# Reading a binder interface: a minibinder against an IS200-like transposase domain

The target is a bacterial transposase IS200-like domain-containing protein.

Target sequence: MKYDPAKHHRQSIRLKGYDYTSSGAYFITLCTHQRQCLFGEIVAGEMQLNLYGAIVAEEWQRTPEIRPNFAIDDWIVMPNHFHGIVIIDHSDRFDQNDRSLPAERTHSSAPLPNSLHRRPQSLSSFVAGFKSITTKRINTIRNAAGTPVWQRNYYERIIRDRDSAAKIRQYIQKNPSVWAQDQLHPNNP

Starting binder, 63 residues: MIILELVMHMEDENGKLKYVYVEVTKEEGGLKMTVEINSDSVPEADKEEAEKVAENQVKELEQ

Folding the sequences together gives this model.
């Protein structure tokens, strides 16, 4: 059976019993270089992946093989960007001692709490690897070695509670149907 | 109350990791944004971009 990219552009997985207050959960947004719609198009409110978009979806789904302490939740490939929820469990942060102490209030003007001081390289290292392998595979197909696929920057939203997680999942699920109003749409700079 | 915490991850030409952290807080007078950076060399334009992305996410996800 040949792969049909028009039918497989998203996956939604619900992790039962996940405690968003005790583990790291992150909403990741990666945009294509110059917002080019490299991954396919929205037709009648639904995402239709092309071959490049299918590569992005395939490589994202390999996340548990690459990083066993990472889990993926809802995600979607859009024409010019990718959204995904990543849950990072225990091993890369070495933060088990921090949960036993209340946070001191001595430097309340520093709103960058433990989330940015925990092994930020593990997430950024994973994102860099994902960008690298998808770029290599896409550029092999389009015969354009060295041509960028992604923007250099990426965006992370920290998920701290179930209400935020639910809103983000709903946003991911509805993203194709409201694509024309998406702030990342090429016509909405 | 904090309604959104956004991190824009950047890499300088030497491979050094930089970021802009944006915290959006809902207060009686409306929304307040607080911006923190981990490097003195983050350009103002990058801080403004991080604020714009945070504002857009509030608009799209917190409506």

Every structure here is computed, and every effect reported is read from the interface score of a structure prediction model, not from a laboratory measurement.

## The binder's first strand along target residues 154–158

Step 1 makes two edits in the binder's first strand: isoleucine in place of Glu5 and glutamate in place of Leu6. Predicted binding is far weaker, and the starting design stays the running best. In that design, Glu5 pairs backbone to backbone with the target's Ile158, rests against its side chain, and forms a salt bridge with the target's Arg160. Leu6 only grazes Tyr155, Glu156 and Arg157. With both edits, the model no longer places the binder reliably, so there are no new contacts to read. Losing the negative charge opposite Arg160 may contribute, but the two edits cannot be separated.

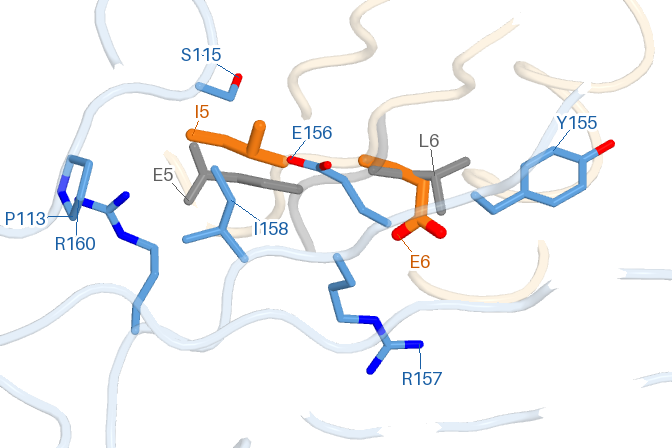
Isoleucine in place of Glu5 and glutamate in place of Leu6, with the old side chains in gray, the new ones in orange and target residues, including Ile158 and Arg160, in blue. In every panel, a dashed line is a polar contact in that particular model; the description keeps to bonds found in a majority of the models.

Step 2 puts tyrosine in place of Met10, near the end of the same strand, and isoleucine in place of Val53, on the helix. The pair ranks far worse, so neither edit is kept. Met10 has only a glancing contact with the target's Asn153, whereas Tyr10 lies against both Arg152 and Asn153. Residue 53 touches Tyr155 before and after. The binder also shifts, bringing Met8 against Asn153 and Asp46 into a salt bridge with Arg152. The contacts look richer, so they do not explain the drop.

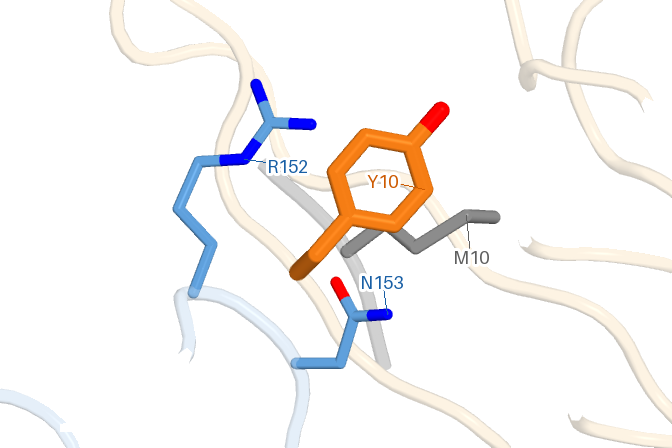
Tyrosine in place of Met10, beside the target's Arg152 and Asn153.

## The end of the helix

Step 3 is a single edit near the end of the binder's helix: isoleucine in place of Leu61. It is superior by the score and becomes the running best. Leu61 sits against the target's Ile168 and Tyr171; Ile61 touches those two plus Phe27 and the side chain of Lys167. The binder settles slightly differently, and Met8 now reaches Asn153. A likely reason is that the branched isoleucine fills this largely greasy pocket more fully.

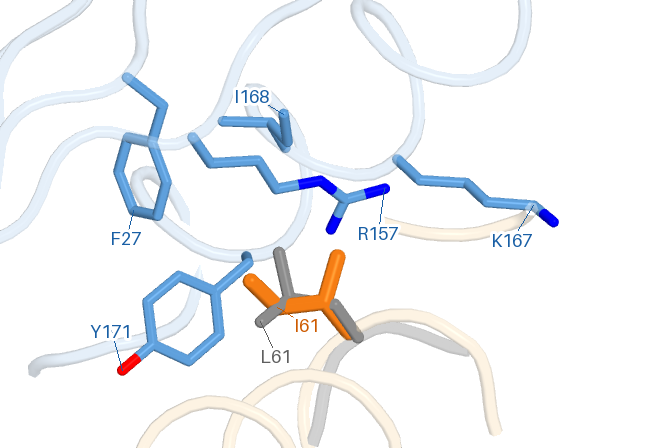
Isoleucine in place of Leu61, with the target's Phe27, Lys167, Ile168 and Tyr171 nearby.

Step 4 builds on Ile61 with phenylalanine in place of Leu6 and valine in place of Glu62, the helix residue next door. The predicted effect is strongly negative, and both edits are dropped. Glu62 forms salt bridges with the target's Arg157 and Lys167, while Val62 has no lasting contact. Phe6 does lie against Tyr155, and Ile61 gains Arg157. Against that, Ile3 loses its backbone hydrogen bond to Arg157, Met8 loses Asn153, and Val53 loses Tyr155. An uncharged side chain facing two positive ones is a plausible part of the cause, though Phe6 may share it.

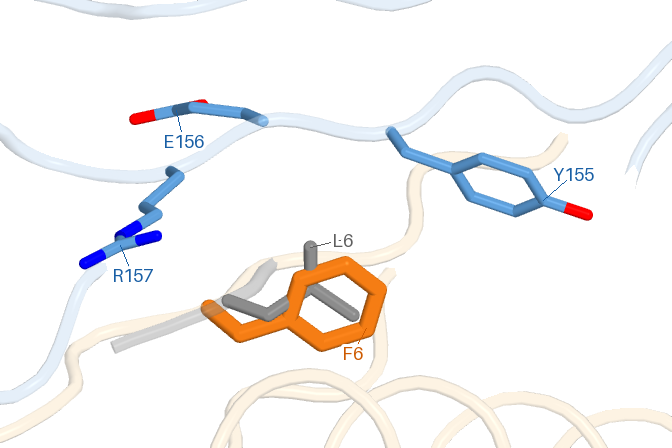
Phenylalanine in place of Leu6, near the target's Tyr155, Glu156 and Arg157.

## The second strand, and the first strand again

Step 5 tries alanine in place of Leu17, on the binder's second strand. The score is essentially unchanged, and the running best stands. Leu17 makes only a faint contact with the target's Ser124, and Ala17 makes none that lasts. Little was there to lose, which probably explains the flat result.

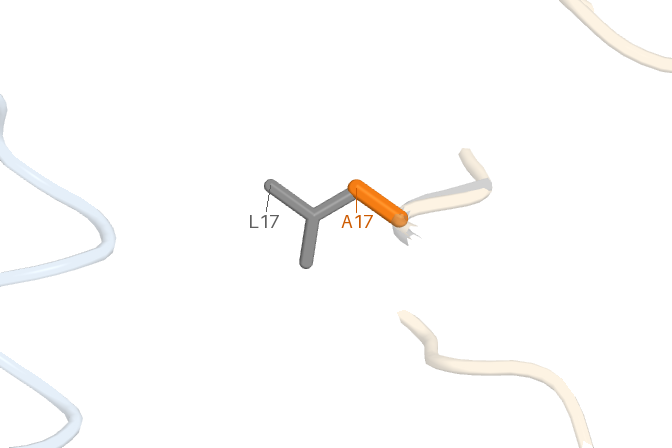
Alanine in place of Leu17, with the old binder laid onto the new pose.

Step 6 places isoleucine in place of Met8, on the first strand. Computed binding goes down, and methionine stays. Met8 touches the target's Asn153 and Tyr155; Ile8 keeps Tyr155 but loses Asn153. Leu6 gains a contact with Arg157 as the binder shifts, without making up the difference. The shorter isoleucine perhaps cannot span both residues.

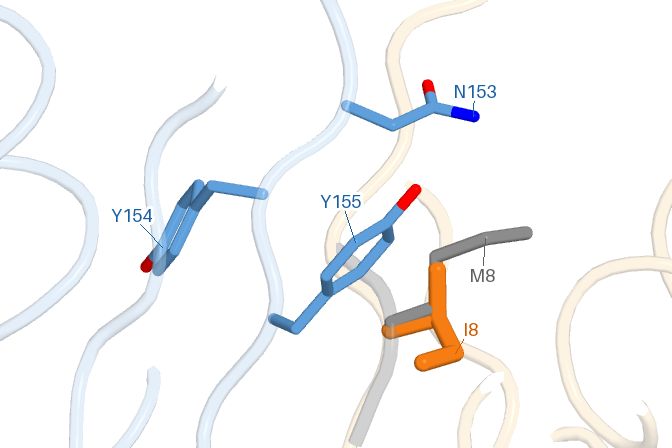
Isoleucine in place of Met8, near the target's Asn153, Tyr154 and Tyr155.

Step 7 edits two methionines on that strand: glutamine in place of Met8 and glutamate in place of Met10. The result ranks far worse, and both edits are discarded. In the running best, Met8 lies against the target's Asn153 and Tyr155, and Met10 against Asn153. The variant has no dependable placement, so its contacts cannot be compared. Replacing two greasy side chains with polar ones may cost too much here, but the shares are unknown.

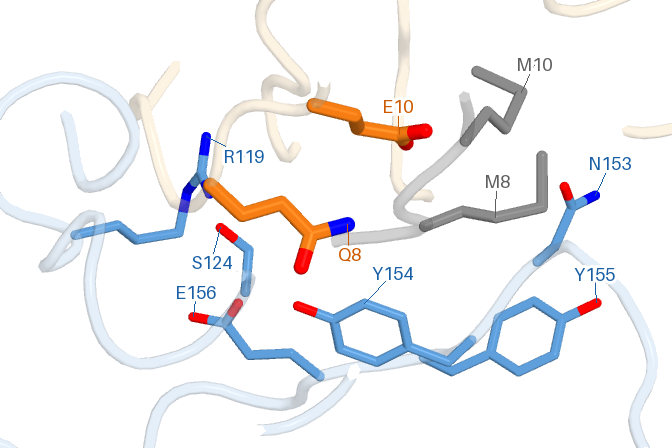
Glutamine in place of Met8 and glutamate in place of Met10, laid onto the earlier design's pose, with target residues including Asn153 and Tyr155.

Step 8 trims the strand with alanine in place of Leu4. The predicted effect is close to nil, and Leu4 is retained. Leu4 rests on the target's Arg157, which Ala4 just reaches. That contact appears to contribute little to the score.

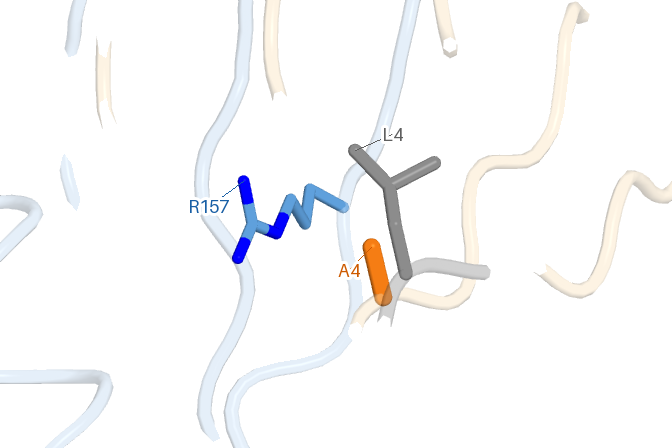
Alanine in place of Leu4, beside the target's Arg157.

Step 9 combines proline in place of Glu5 with histidine in place of Gln57, on the helix. By the score it is greatly inferior, and the running best is kept. Glu5 has its backbone pairing with Ile158 and its salt bridge with Arg160; Gln57 lightly meets the target's Phe27, Thr29 and Arg157. Again the model finds no trustworthy placement. Proline suits a paired strand badly, which could be enough, although His57 is not ruled out.

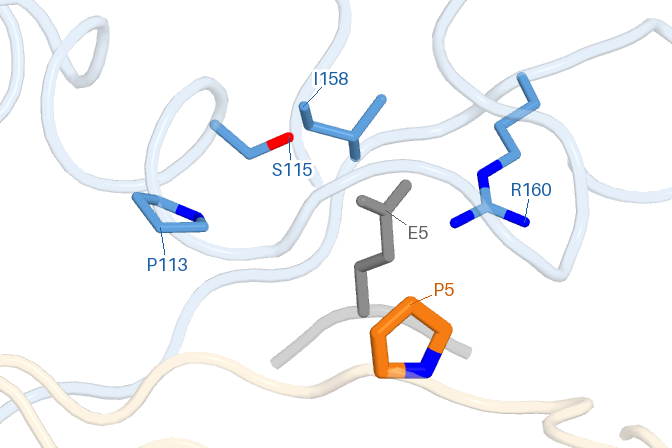
Proline in place of Glu5, near the target's Ile158 and Arg160.

Step 10 tests position 5 alone, with threonine in place of Glu5. It ranks worse, and Glu5 remains. Thr5 keeps the backbone pairing with Ile158 and the contact with its side chain, but has a hydrogen bond to Arg160 where Glu5 has a salt bridge. This suggests that full negative charge is worth more than polarity opposite this arginine.

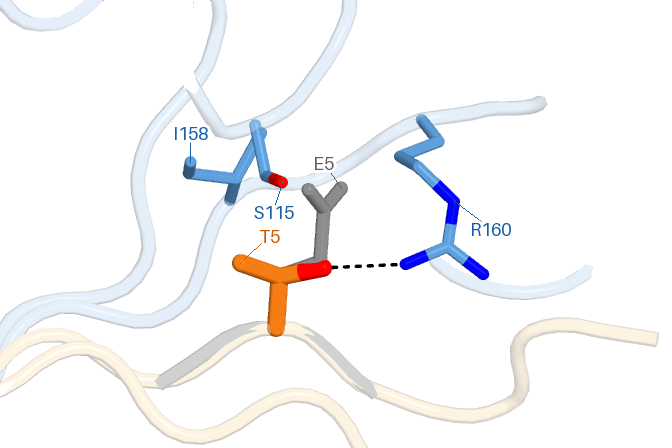
Threonine in place of Glu5, with the old binder laid onto the new pose, near the target's Ile158 and Arg160.

## Charged positions on the helix

Step 11 pairs glutamine in place of Tyr19, on the second strand, with aspartate in place of Glu62. Predicted binding barely moves, and neither edit is carried forward. Tyr19 has slight contact with the target's Leu116 and Arg119, while Gln19 sits against Leu116. Asp62 keeps the salt bridge with Arg157 but not the one with Lys167, as expected of a shorter acid. Leu6 gains Arg157 and Met10 loses Asn153, so gains and losses may roughly cancel.

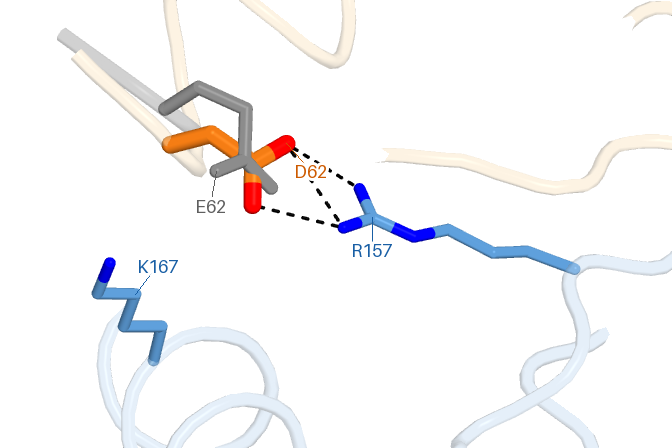
Aspartate in place of Glu62, with the target's Arg157 and Lys167.

Step 12 joins valine in place of Leu4 with methionine in place of Glu60, on the helix. The score is about level, and the running best stays. Val4 still rests on Arg157. Glu60 has hydrogen bonds to Tyr171 and to the backbone of Gln183, yet sits close to the like-charged Asp182; Met60 keeps only contact with Tyr171. Shedding that repulsion may offset the lost hydrogen bonds. Elsewhere, Tyr19 gains Leu112 and Tyr21 gains Pro113.

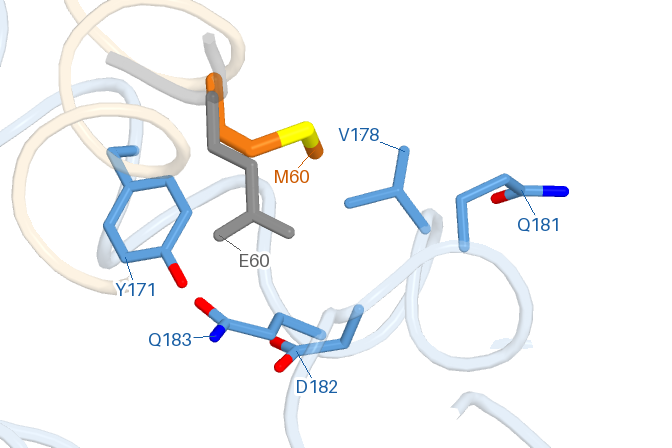
Methionine in place of Glu60, near the target's Tyr171, Asp182 and Gln183.

Step 13 brings methionine in place of Glu55 together with aspartate in place of Glu62. Predicted binding is stronger, and both edits join Ile61 in the running best. Residue 55 has no lasting target contact before or after. Asp62 again holds Arg157 and gives up Lys167, while Leu6 gains Arg157 and Gln57 gains Phe27. Those added contacts may help, but the credit cannot be divided between the two edits.

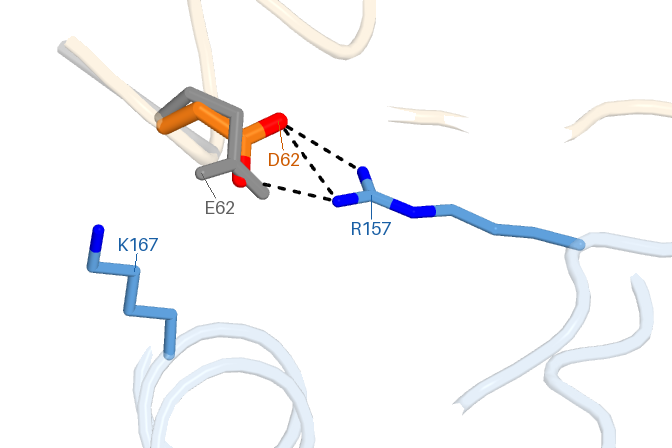
Aspartate in place of Glu62, with the target's Arg157 and Lys167.

Step 14 sets isoleucine in place of Lys47, early in the helix. The outcome is a near tie, and Lys47 stays. Neither side chain has a steady contact with the target, which fits the lack of effect.

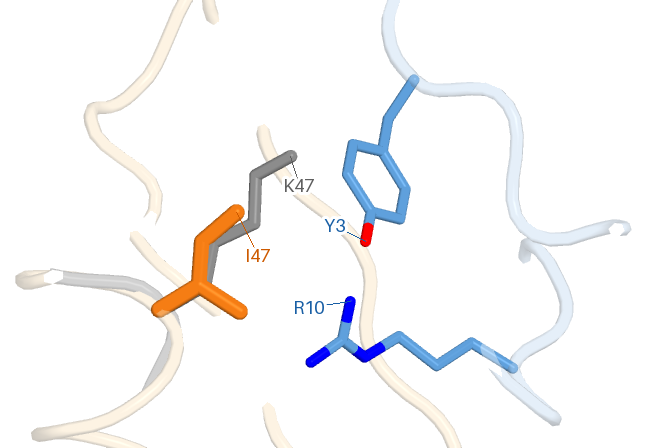
Isoleucine in place of Lys47, with the old binder laid onto the new pose, and the target's Tyr3 and Arg10.

## Where strand and helix share the load

Step 15 couples asparagine in place of Met10 with tyrosine in place of Gln57. Computed binding goes down sharply, and both edits are rejected. Locally nothing seems amiss: Asn10 still meets Asn153, and Tyr57 keeps Phe27 and adds a hydrogen bond to Thr29. The damage shows on the strand, where Ile3 loses its backbone hydrogen bond to Arg157, and Glu5 loses its pairing with Ile158 and its packing against Arg160. Perhaps the bulkier Tyr57 pushes the strand out of register with its partner.

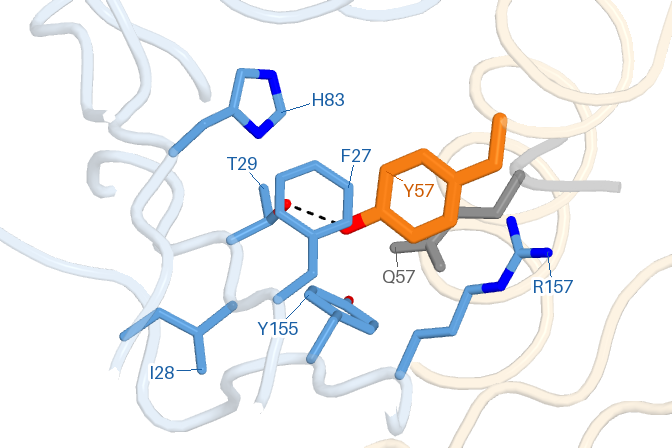
Tyrosine in place of Gln57, near the target's Phe27, Thr29 and Arg157.

Step 16 edits the start of the first strand: phenylalanine in place of Ile2 and threonine in place of Ile3. The variant is inferior by the score, and the running best is unchanged. Residue 2 has no steady contact either way, but the backbone hydrogen bond from residue 3 to Arg157 disappears. Glu5 also loses its pairing with Ile158 and its packing against Ile158 and Arg160. In exchange, Asp46 gains a hydrogen bond to Asn153, and Glu49 gains a salt bridge with Arg35 and contact with Gln151. These new polar contacts apparently do not repay the lost strand pairing.

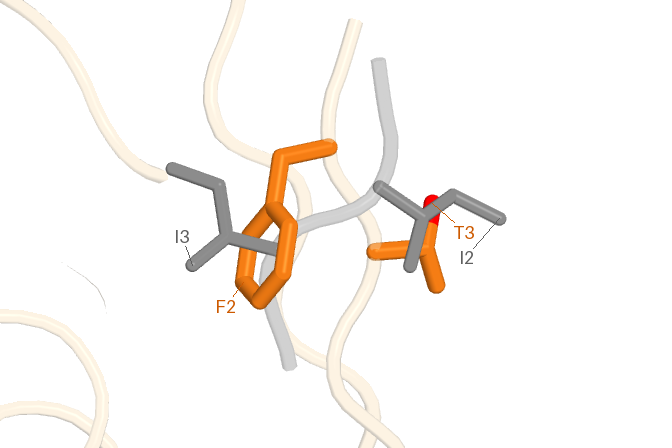
Phenylalanine in place of Ile2 and threonine in place of Ile3, with the old binder laid onto the new pose.

## The whole interface

The overall best is the design from step 13, with Met55, Ile61 and Asp62; it ranks better than the start.

Final binder sequence: MIILELVMHMEDENGKLKYVYVEVTKEEGGLKMTVEINSDSVPEADKEEAEKVAMNQVKEIDQ

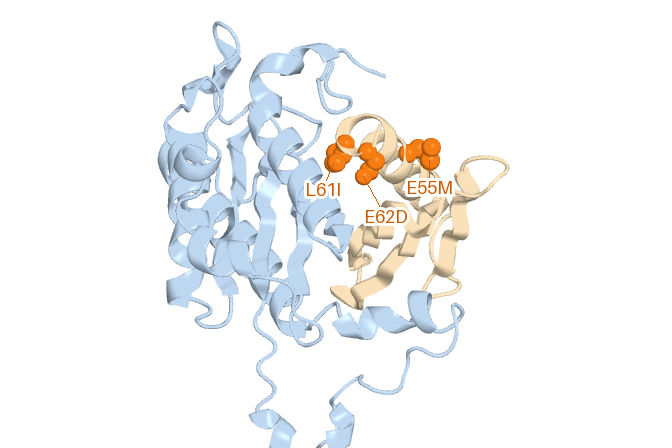
The whole final complex, with the target in pale blue, the binder in pale orange and the side chains that differ from the start as orange spheres.

## What this target asks of a binder

The predictions favor a first strand that pairs with target residues 154–158, through the backbones of Glu5, Val7 and His9. Position 5 wants a negative charge opposite Arg160: threonine alone is worse, and isoleucine and proline fare far worse in pairs. Position 8 favors a long, flexible, greasy side chain, since isoleucine alone is worse. Met10 looks worth keeping, though each of its replacements came with another edit.

On the helix, position 61 favors isoleucine over leucine in the pocket of Phe27, Ile168 and Tyr171. Position 62 seems to want an acid facing Arg157; aspartate is tolerated or better in company, while valine appears only in a far weaker pair. Histidine or tyrosine at position 57 is best approached with caution, again on paired evidence.

Positions 4, 17 and 47 tolerate change in these predictions, so they offer room for other needs. Above all, the predictions advise against trading the strand pairing for new contacts at the edge.